The starting design is a nanobody of 112 residues directed against the HigA2-like helix-turn-helix domain-containing protein of Halomonas tianxiuensis. Both chains are numbered sequentially, so nanobody positions do not follow an antibody numbering scheme.

Target sequence: MENHEYGTTHFQRGTSRPPRSCPDLDVRDLEKRTRLMRIVTRLIAVSDLGCREIARRAGLPAQKISDLLAGRLEHLSLDELRLVYHTIDPEGALNY

Starting nanobody: EVQLVESGGGLVQAGGSLRLSCVASGINISDYPLAWYRQPPGNERDWVATIHFGFTVYADSVKGRFTVSRDNAKNTLYLQMNSLEPEDTATYYCWDDQLDIWGQGTLVTVSS

The two are predicted to dock like this:
């Protein structure tokens, strides 16, 4: 029964457990968040809405929208991205 | 005219559970992004969770421990808090930034 000897990323930060996703990264979640962030960023760009107004309508802290617009994917979950998408385009054709 | 009234707070030991309620009047909660915020003693209010469009989203510090839900028939928002830690001690508010309203809050104290 071999262990996880797949060239796991070596962590030198010391205190936290290695992320369970490092050797078995959830590629499906990453791919979905990446695609949705691109879609949402484009919708924001054409919406004429500011970051604070989008945050207000979504019920999220403004920092979340700022992170989204800065491309900081690691700060946005898939459900947060879905919430922003539905906030901007509540009748959208995409079923995310 | 529009009111949000929080309840369910109290003293609980670390590792315990508590369910908070926020009863709304004057609005239909399903039409608004309602959120839970908390204010630890001597600190600023922090976002905890939001429910809107059937999506639920959480601050990292509470993911996996807290669950937000609502009962549209009772026009009530809930926050189920499990595995409570002393750092969860705060006054909890439900809040809607679009209407800029929140109630008096409900105090949760988690003892060691």
């Amino acid at each position: 029964m071999e262990n996880h000897e797949y060239g796991t990323t070596h962590f030198q930060r010391g205190t936290s457990r290695p992320p369970r996703s490092c050797p078995d990264l959830d590629v499906r979640d990453l791919e979905k968040r990446t695609r949705l962030m691109r879609i949402v960023t484009r919708l924001i760009a054409v919406s004429d809405l500011g970051c604070r107004e989008i945050a207000r309508r979504a019920g999220l802290p403004a920092q979340k929208i700022s992170d989204l617009l800065a491309g900081r994917l690691e700060h946005l979950s898939l459900d947060e991205l879905r919430l922003v998408y539905h906030t901007i385009d509540p009748e959208g054709a995409l079923n995310y | 005219e529009v009111q949000l009234v929080e309840s369910g707070g109290g003293l609980v030991q670390a590792g315990g559970s508590l369910r908070l309620s926020c009863v709304a009047s004057g609005i239909n909660i399903s039409d608004y992004p309602l959120a839970w915020y908390r204010q630890p003693p001597g600190n600023e209010r922090d976002w905890v969770a939001t429910i809107h469009f059937g999506f639920t989203v959480y601050a990292d510090s509470v993911k996996g421990r807290f669950t937000v839900s609502r009962d549209n028939a009772k026009n009530t928002l809930y926050l189920q808090m499990n595995s409570l830690e002393p750092e969860d001690t705060a006054t909890y508010y439900c809040w809607d930034d679009q209407l800029d309203i929140w109630g008096q809050g409900t105090l949760v104290t988690v003892s060691s």

The nanobody sits across two neighbouring patches. One is the end of a target helix, Arg56 to Ala58, and the loop that follows it. Here the nanobody's Pro33 (CDR1) and Thr50 (CDR2) rest on target Gly59, with Thr50 also hydrogen bonding to its backbone, while framework Trp47 covers target Leu60, Pro61 and Lys64. From CDR3, Asp97 and Gln98 lie against target Arg56, and Gln98 hydrogen bonds to the backbone of target Arg57. The other patch is a helical face bearing Asp79, Glu80, Arg82, Leu83 and His86, met by His52, Phe53, Phe55 and Val57 of CDR2.

All structures and binding changes are computed, not measured, and reflect how a structure prediction model rates each variant's interface. Each trial alters the nanobody and is compared with the baseline, the best design up to that point.

Trial 1 is p.Tyr58Asp, at a CDR2 tyrosine that only grazes target Glu80. The variant is predicted to bind more weakly and is set aside. Aspartate keeps the same marginal contact, so the cost may come from placing one negative charge near another, or from losing the ring's support within the nanobody.

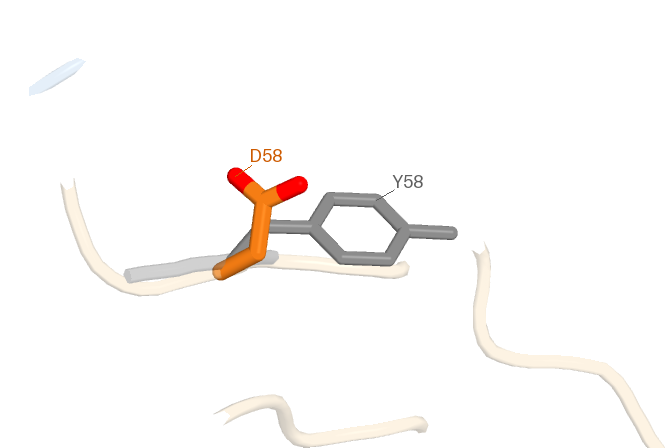
The p.Tyr58Asp site, with no target residue near enough to draw; close-ups show the old side chain in gray, the new one in orange and target residues in blue. These views use one predicted model apiece and draw its polar contacts as dashes; some don't hold up in repeat predictions, and the text doesn't count them.

Trial 2, p.Thr56Pro, replaces a CDR2 threonine in light contact with target Asp79. Tighter binding is predicted, and Pro56 enters the baseline. The proline itself still only brushes Asp79, but the adjacent Val57 now packs against target Leu60 and Leu83. Proline restricts the backbone and may hold the loop in a shape that presents its neighbour to these leucines.

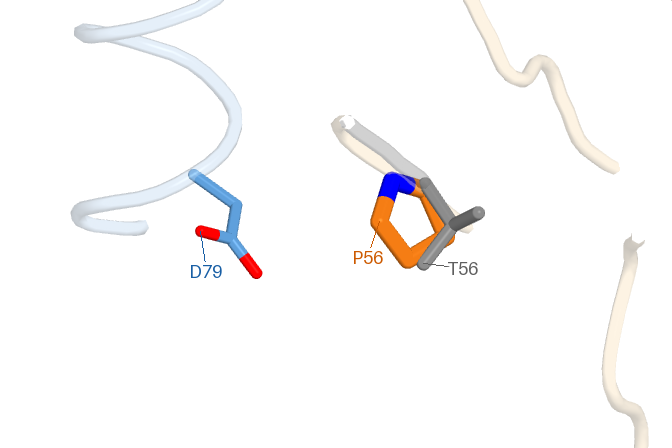
The p.Thr56Pro substitution beside target Asp79.

Trial 3 combines p.Pro33Thr + p.Phe53Arg. In the baseline, Pro33 rests on target Ala58 and Gly59, and Phe53 on target Leu83, His86 and Thr87. This variant is predicted to bind much more weakly and is dropped. No reliable pose emerges, so its contacts cannot be read. Putting a charge where a ring met a partly nonpolar surface is a plausible cost, but either substitution could be responsible.

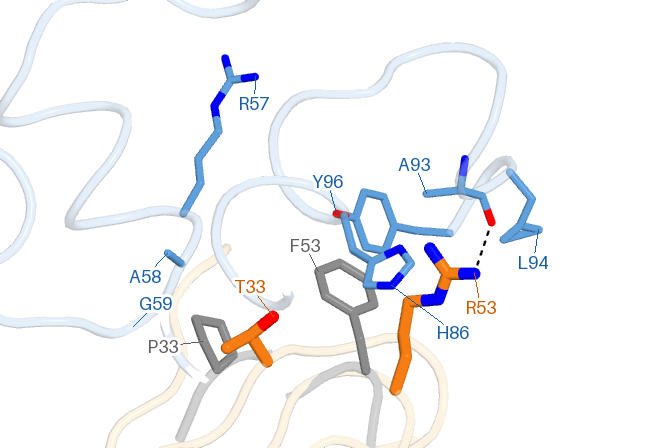
The p.Pro33Thr + p.Phe53Arg pair, with target residues including Arg57, Ala58, Gly59 and His86.

Trial 4, p.Pro33Gln + p.Phe53Tyr, changes the same proline over target Ala58 and Gly59 and the same ring on the helical face. Predicted binding is far weaker, and the baseline stands. The model again cannot place the nanobody with confidence. Tyrosine keeps the aromatic ring, so either its hydroxyl is poorly tolerated or the long, polar glutamine suits the close approach to Gly59 badly.

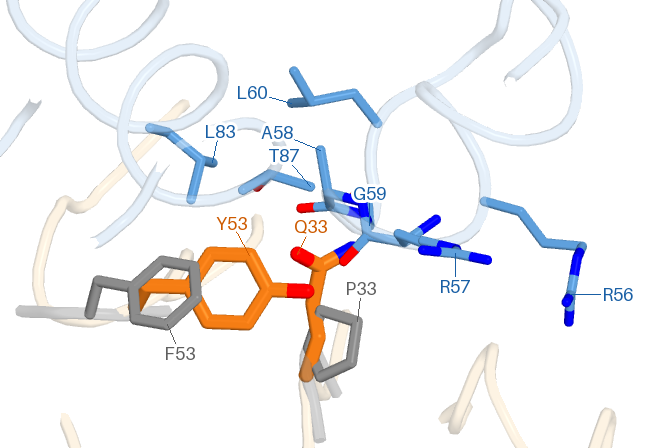
The p.Pro33Gln + p.Phe53Tyr variant laid onto the baseline pose, near target Ala58, Gly59, Leu83 and Thr87.

In trial 5, p.Pro33Thr + p.Asp97Ser, the proline is exchanged together with a CDR3 aspartate that forms a salt bridge with target Arg56. Predicted binding is about the same, and neither substitution is adopted. Thr33 skims target Arg57 to Gly59, and Ser97 hydrogen bonds to the backbone of target Arg56. Elsewhere, His52 gains a hydrogen bond to target His86 and Trp95 reaches target Gly59, while Phe53 and Phe55 lose some packing. Gains and losses may cancel. Since Thr33 is tolerated here, Arg53 becomes the likelier cause of the loss in trial 3.

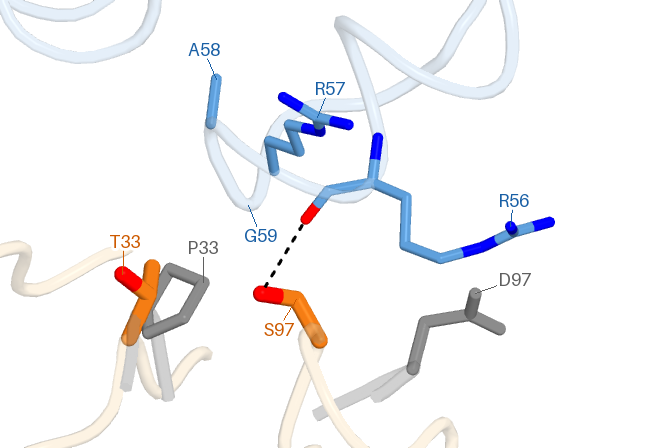
The p.Pro33Thr + p.Asp97Ser pair beside target Arg56 to Gly59.

Trial 6 tests p.Phe53Lys + p.Gln98Arg. Phe53 covers target Leu83, His86 and Thr87, whereas Gln98 by now only brushes target Arg56 and Arg57. The pair is predicted to bind much more weakly and is discarded. Without a dependable pose the cause is uncertain, although a flexible, charged lysine seems a poor substitute for a flat nonpolar ring.

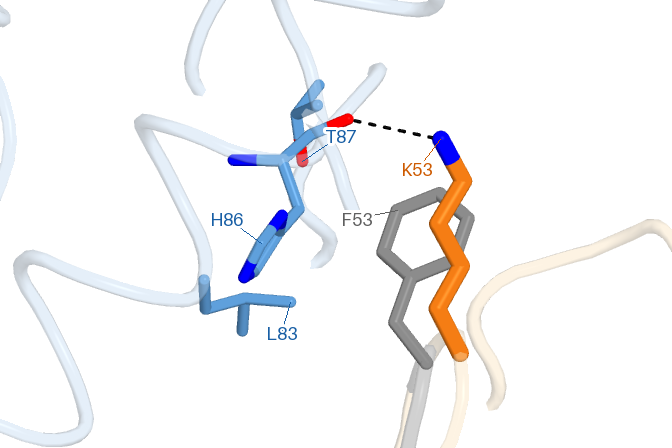
The p.Phe53Lys substitution with target Leu83, His86 and Thr87.

Trial 7, p.Val57Phe, enlarges a CDR2 side chain lodged among target Leu60, Asp79, Glu80 and Leu83. The prediction is for far weaker binding, so valine stays. No confident arrangement of the complex is found. Because this substitution is made alone, the loss belongs to it, and the likely reason is that the space is too small for a phenyl ring.

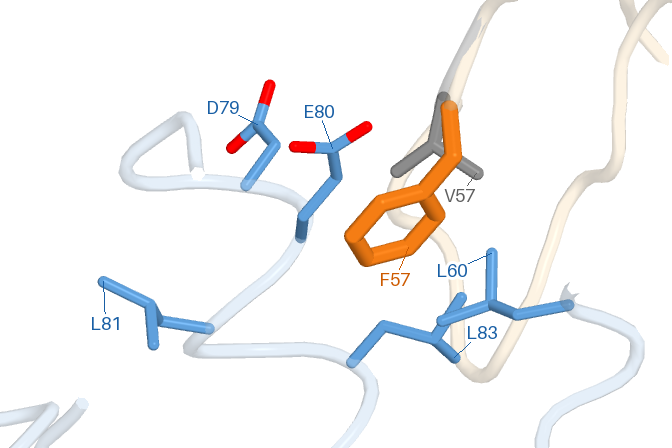
The p.Val57Phe variant laid onto the baseline pose, among target Leu60, Asp79, Glu80 and Leu83.

Trial 8 introduces p.His52Tyr + p.Phe55Ile in CDR2, where His52 contacts target Leu83 and Phe55 spans target Arg82, Leu83 and His86. The variant is expected to bind much more weakly and is not kept. Its position on the target is unresolved. Enlarging one side chain while shrinking and branching another may upset the fit around Leu83, but the two effects cannot be separated.

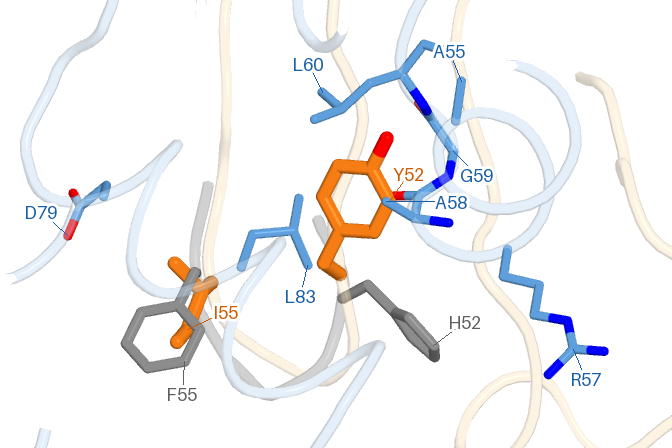
The p.His52Tyr + p.Phe55Ile variant laid onto the baseline pose, with target residues including Arg57, Ala58, Asp79 and Leu83.

Trial 9, p.Val57Ala + p.Gln98Arg, alters the valine enclosed by target Leu60, Asp79, Glu80 and Leu83, and the glutamine at the edge of target Arg56 and Arg57. The pair is predicted to bind more tightly, and both join Pro56 in the baseline. Ala57 packs only on target Glu80, and Arg98 makes no persistent contact. However, Pro56 now packs on target Asp79 and the backbone of Tyr58 hydrogen bonds to target Glu80, although Phe53 leaves target Leu83. A smaller residue at 57 may let this stretch of CDR2 settle closer to the helix, consistent with the result for phenylalanine, though a contribution from Arg98 cannot be excluded.

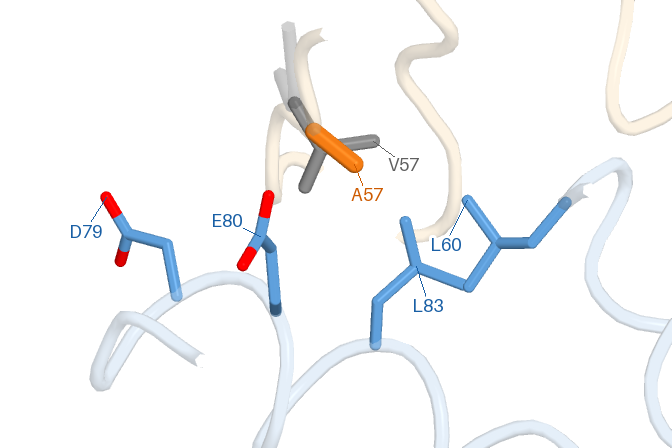
The p.Val57Ala substitution among target Leu60, Asp79, Glu80 and Leu83.

Trial 10 applies p.His52Tyr + p.Phe55Ile to this new baseline, in which His52 meets target Leu83 and Phe55 meets target Asp79, Arg82, Leu83 and His86. Weaker binding is predicted, and the pair is rejected. Ile55 keeps all the partners of the phenylalanine, but Tyr52 only grazes target Arg57 and Leu83. Pro56 and Ala57 lose their packing on the target's acidic residues, and Trp47 loses target Lys64. The pattern suggests that the bulkier tyrosine displaces the loop.

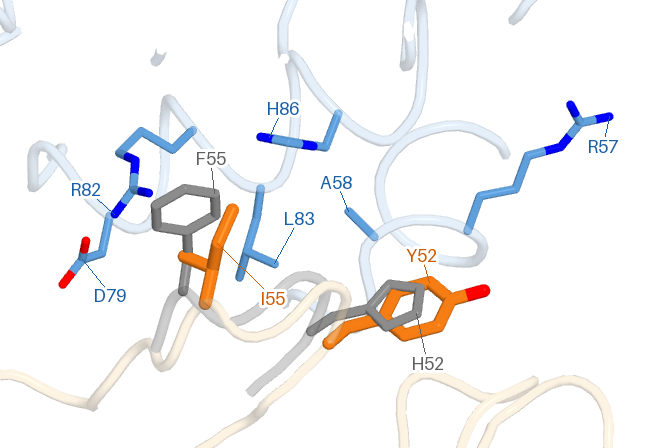
The p.His52Tyr + p.Phe55Ile pair with target Arg57, Asp79, Arg82, Leu83 and His86.

Trial 11, p.Phe53Arg + p.Phe55Ile, replaces the ring on target His86 and Thr87 and the ring extending from target Asp79 to His86. This variant is predicted to bind far more weakly, leaving the baseline unchanged. Arg53 retains only His86, while Ile55 holds Asp79, Arg82 and Leu83. Trp47, His52 and Pro56 also lose packing. Removing both rings probably leaves this end of the helix poorly covered.

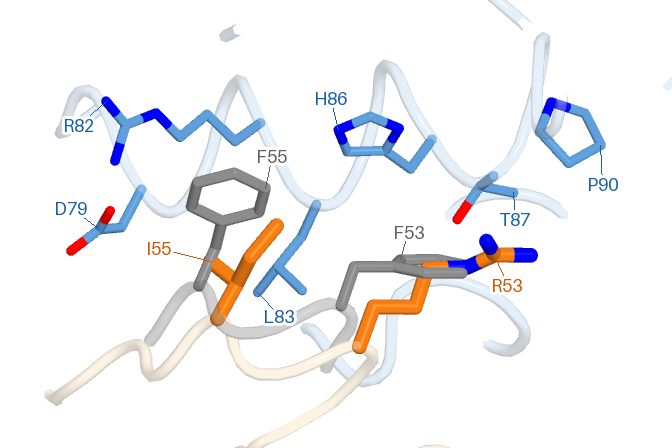
The p.Phe53Arg + p.Phe55Ile pair along target Asp79, Arg82, Leu83, His86 and Thr87.

Trial 12 pairs p.Phe55Ile + p.Asp97Ser, removing the ring on target Asp79, Arg82, Leu83 and His86 and the salt bridge to target Arg56. The variant is predicted to bind more tightly, and both substitutions are carried forward. Ile55 packs on Asp79, Arg82 and Leu83, and Ser97 hydrogen bonds to the backbone of Arg56. Pro33, Trp47 and His52 each shed some packing, so the contacts do not readily explain the gain, and neither substitution can take sole credit. Isoleucine is evidently acceptable here, which directs suspicion in trials 8, 10 and 11 toward its partners, Tyr52 and Arg53.

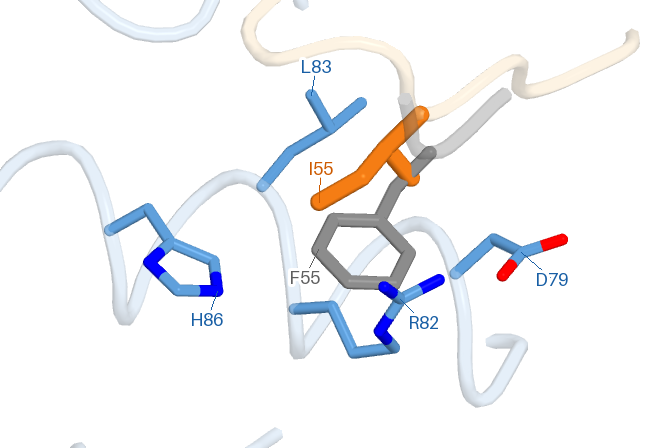
The p.Phe55Ile substitution with target Asp79, Arg82, Leu83 and His86.

Trial 13 is p.His52Tyr + p.Phe53Arg. His52 now lies loosely by target Arg57, Ala58 and Leu83, and Phe53 packs on target His86 and Thr87. Predicted binding weakens, so both original residues remain. Tyr52 packs on Leu83 and His86, while Arg53 meets His86 and reaches target Pro90, hydrogen bonding to its backbone. Pro33, Thr50 and Trp95 gain packing too. These added contacts do not account for the result, though giving up the ring's contact with Thr87 may matter.

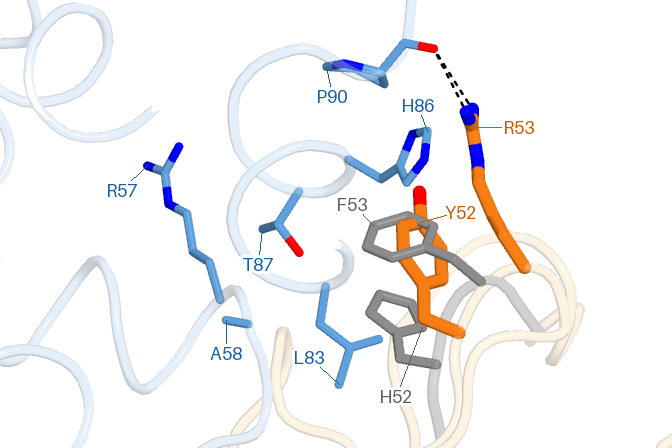
The p.His52Tyr + p.Phe53Arg pair with target Leu83, His86, Thr87 and Pro90.

Trial 14, p.Phe53Pro + p.Tyr58Asp, changes the ring on target His86 and Thr87 and the tyrosine bordering target Glu80. Much weaker binding is expected, and the variant is abandoned. The model offers no trustworthy pose. Asp58 was already unfavourable alone, and proline probably compounds this by removing the aromatic surface and constraining the loop.

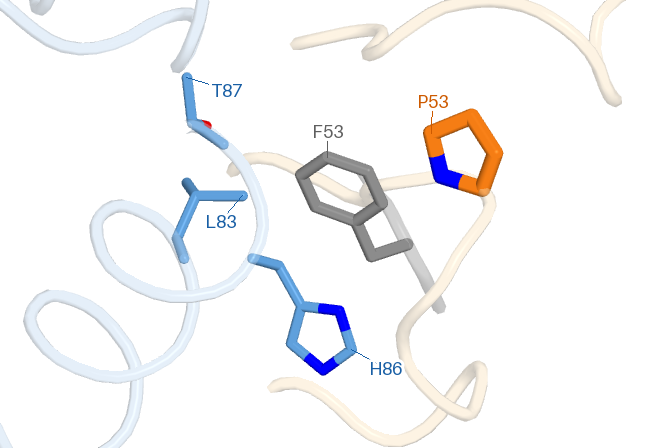
The p.Phe53Pro substitution with target Leu83, His86 and Thr87.

Trial 15 makes two CDR1 substitutions, p.Asn28Ile + p.Pro33Val. Asn28 has no lasting contact with the target, and Pro33 rests on target Gly59. The variant is predicted to bind more weakly and is not retained. Ile28 also stays clear of the target, while Val33 only skims target Arg57 to Gly59. Looser packing at the glycine is a possible cause, but Thr33 sat similarly in trial 5 with no net loss, and Ile28 could act indirectly.

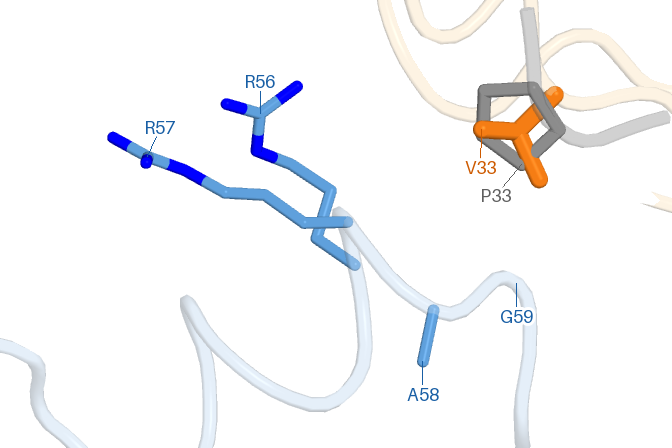
The p.Pro33Val substitution beside target Arg56 to Gly59.

Trial 16 joins p.Pro33Val + p.His52Tyr, at the proline on target Gly59 and the histidine near target Arg57, Ala58 and Leu83. Binding is predicted to be far weaker, and the baseline is kept. Val33 again makes only glancing contact, and Tyr52 packs on target His86 as Phe53 loses target Thr87. Trp95 gains target Arg56 and Gly59, and Ser97 trades its hydrogen bond to the Arg56 backbone for one made through its own backbone. The larger loss than in trial 15 suggests that Tyr52 adds a penalty, perhaps by crowding Phe53.

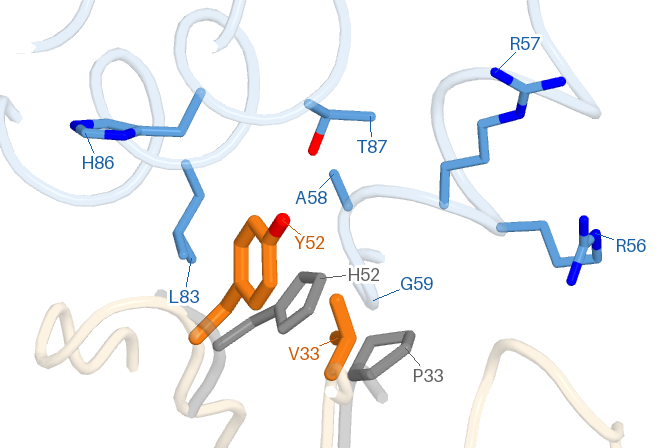
The p.Pro33Val + p.His52Tyr pair with target Arg56 to Gly59, Leu83, His86 and Thr87.

The best design is therefore that of trial 12, carrying p.Phe55Ile + p.Thr56Pro + p.Val57Ala + p.Asp97Ser + p.Gln98Arg. It is predicted to bind much more tightly than the starting nanobody, and its interface is modelled with confidence.

Final nanobody: EVQLVESGGGLVQAGGSLRLSCVASGINISDYPLAWYRQPPGNERDWVATIHFGIPAYADSVKGRFTVSRDNAKNTLYLQMNSLEPEDTATYYCWDSRLDIWGQGTLVTVSS

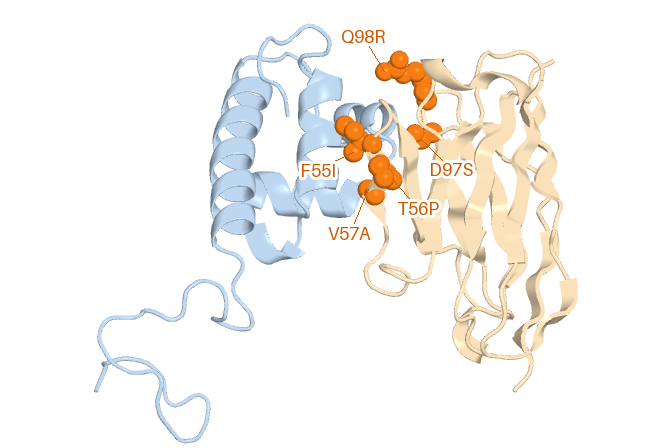
The final complex, with the target in pale blue, the nanobody in pale orange and the side chains that differ from the start as orange spheres.

Against this target, the predictions favour close packing on the loop around Gly59 together with nonpolar cover of the helix from Asp79 to Thr87. On the loop, the nanobody's compact Pro33 and Thr50 meet the glycine, Thr50 hydrogen bonds to its backbone, and Trp47 covers target Leu60 and Pro61, although Trp47 and Thr50 were never varied. On the helix, the preference is for phenylalanine at 53 against target His86 and Thr87, a hydrophobic residue such as isoleucine at 55 against target Asp79, Arg82 and Leu83, proline at 56 and a small side chain at 57. In CDR3, Ser97 and the backbone of Arg98 hydrogen bond to target Arg56, and the salt bridge appears dispensable. Arg98 lies near the like charge of target Arg57, and its own benefit is unproven.

The predictions argue most directly against a bulky ring at 57 and an aspartate at 58, each tested alone. They also disfavour tyrosine at 52, every tested replacement of Phe53, and glutamine or valine at 33, though these were seen only in combinations. Throughout, a close fit of CDR2 to the helix appears to matter more than simply adding contacts.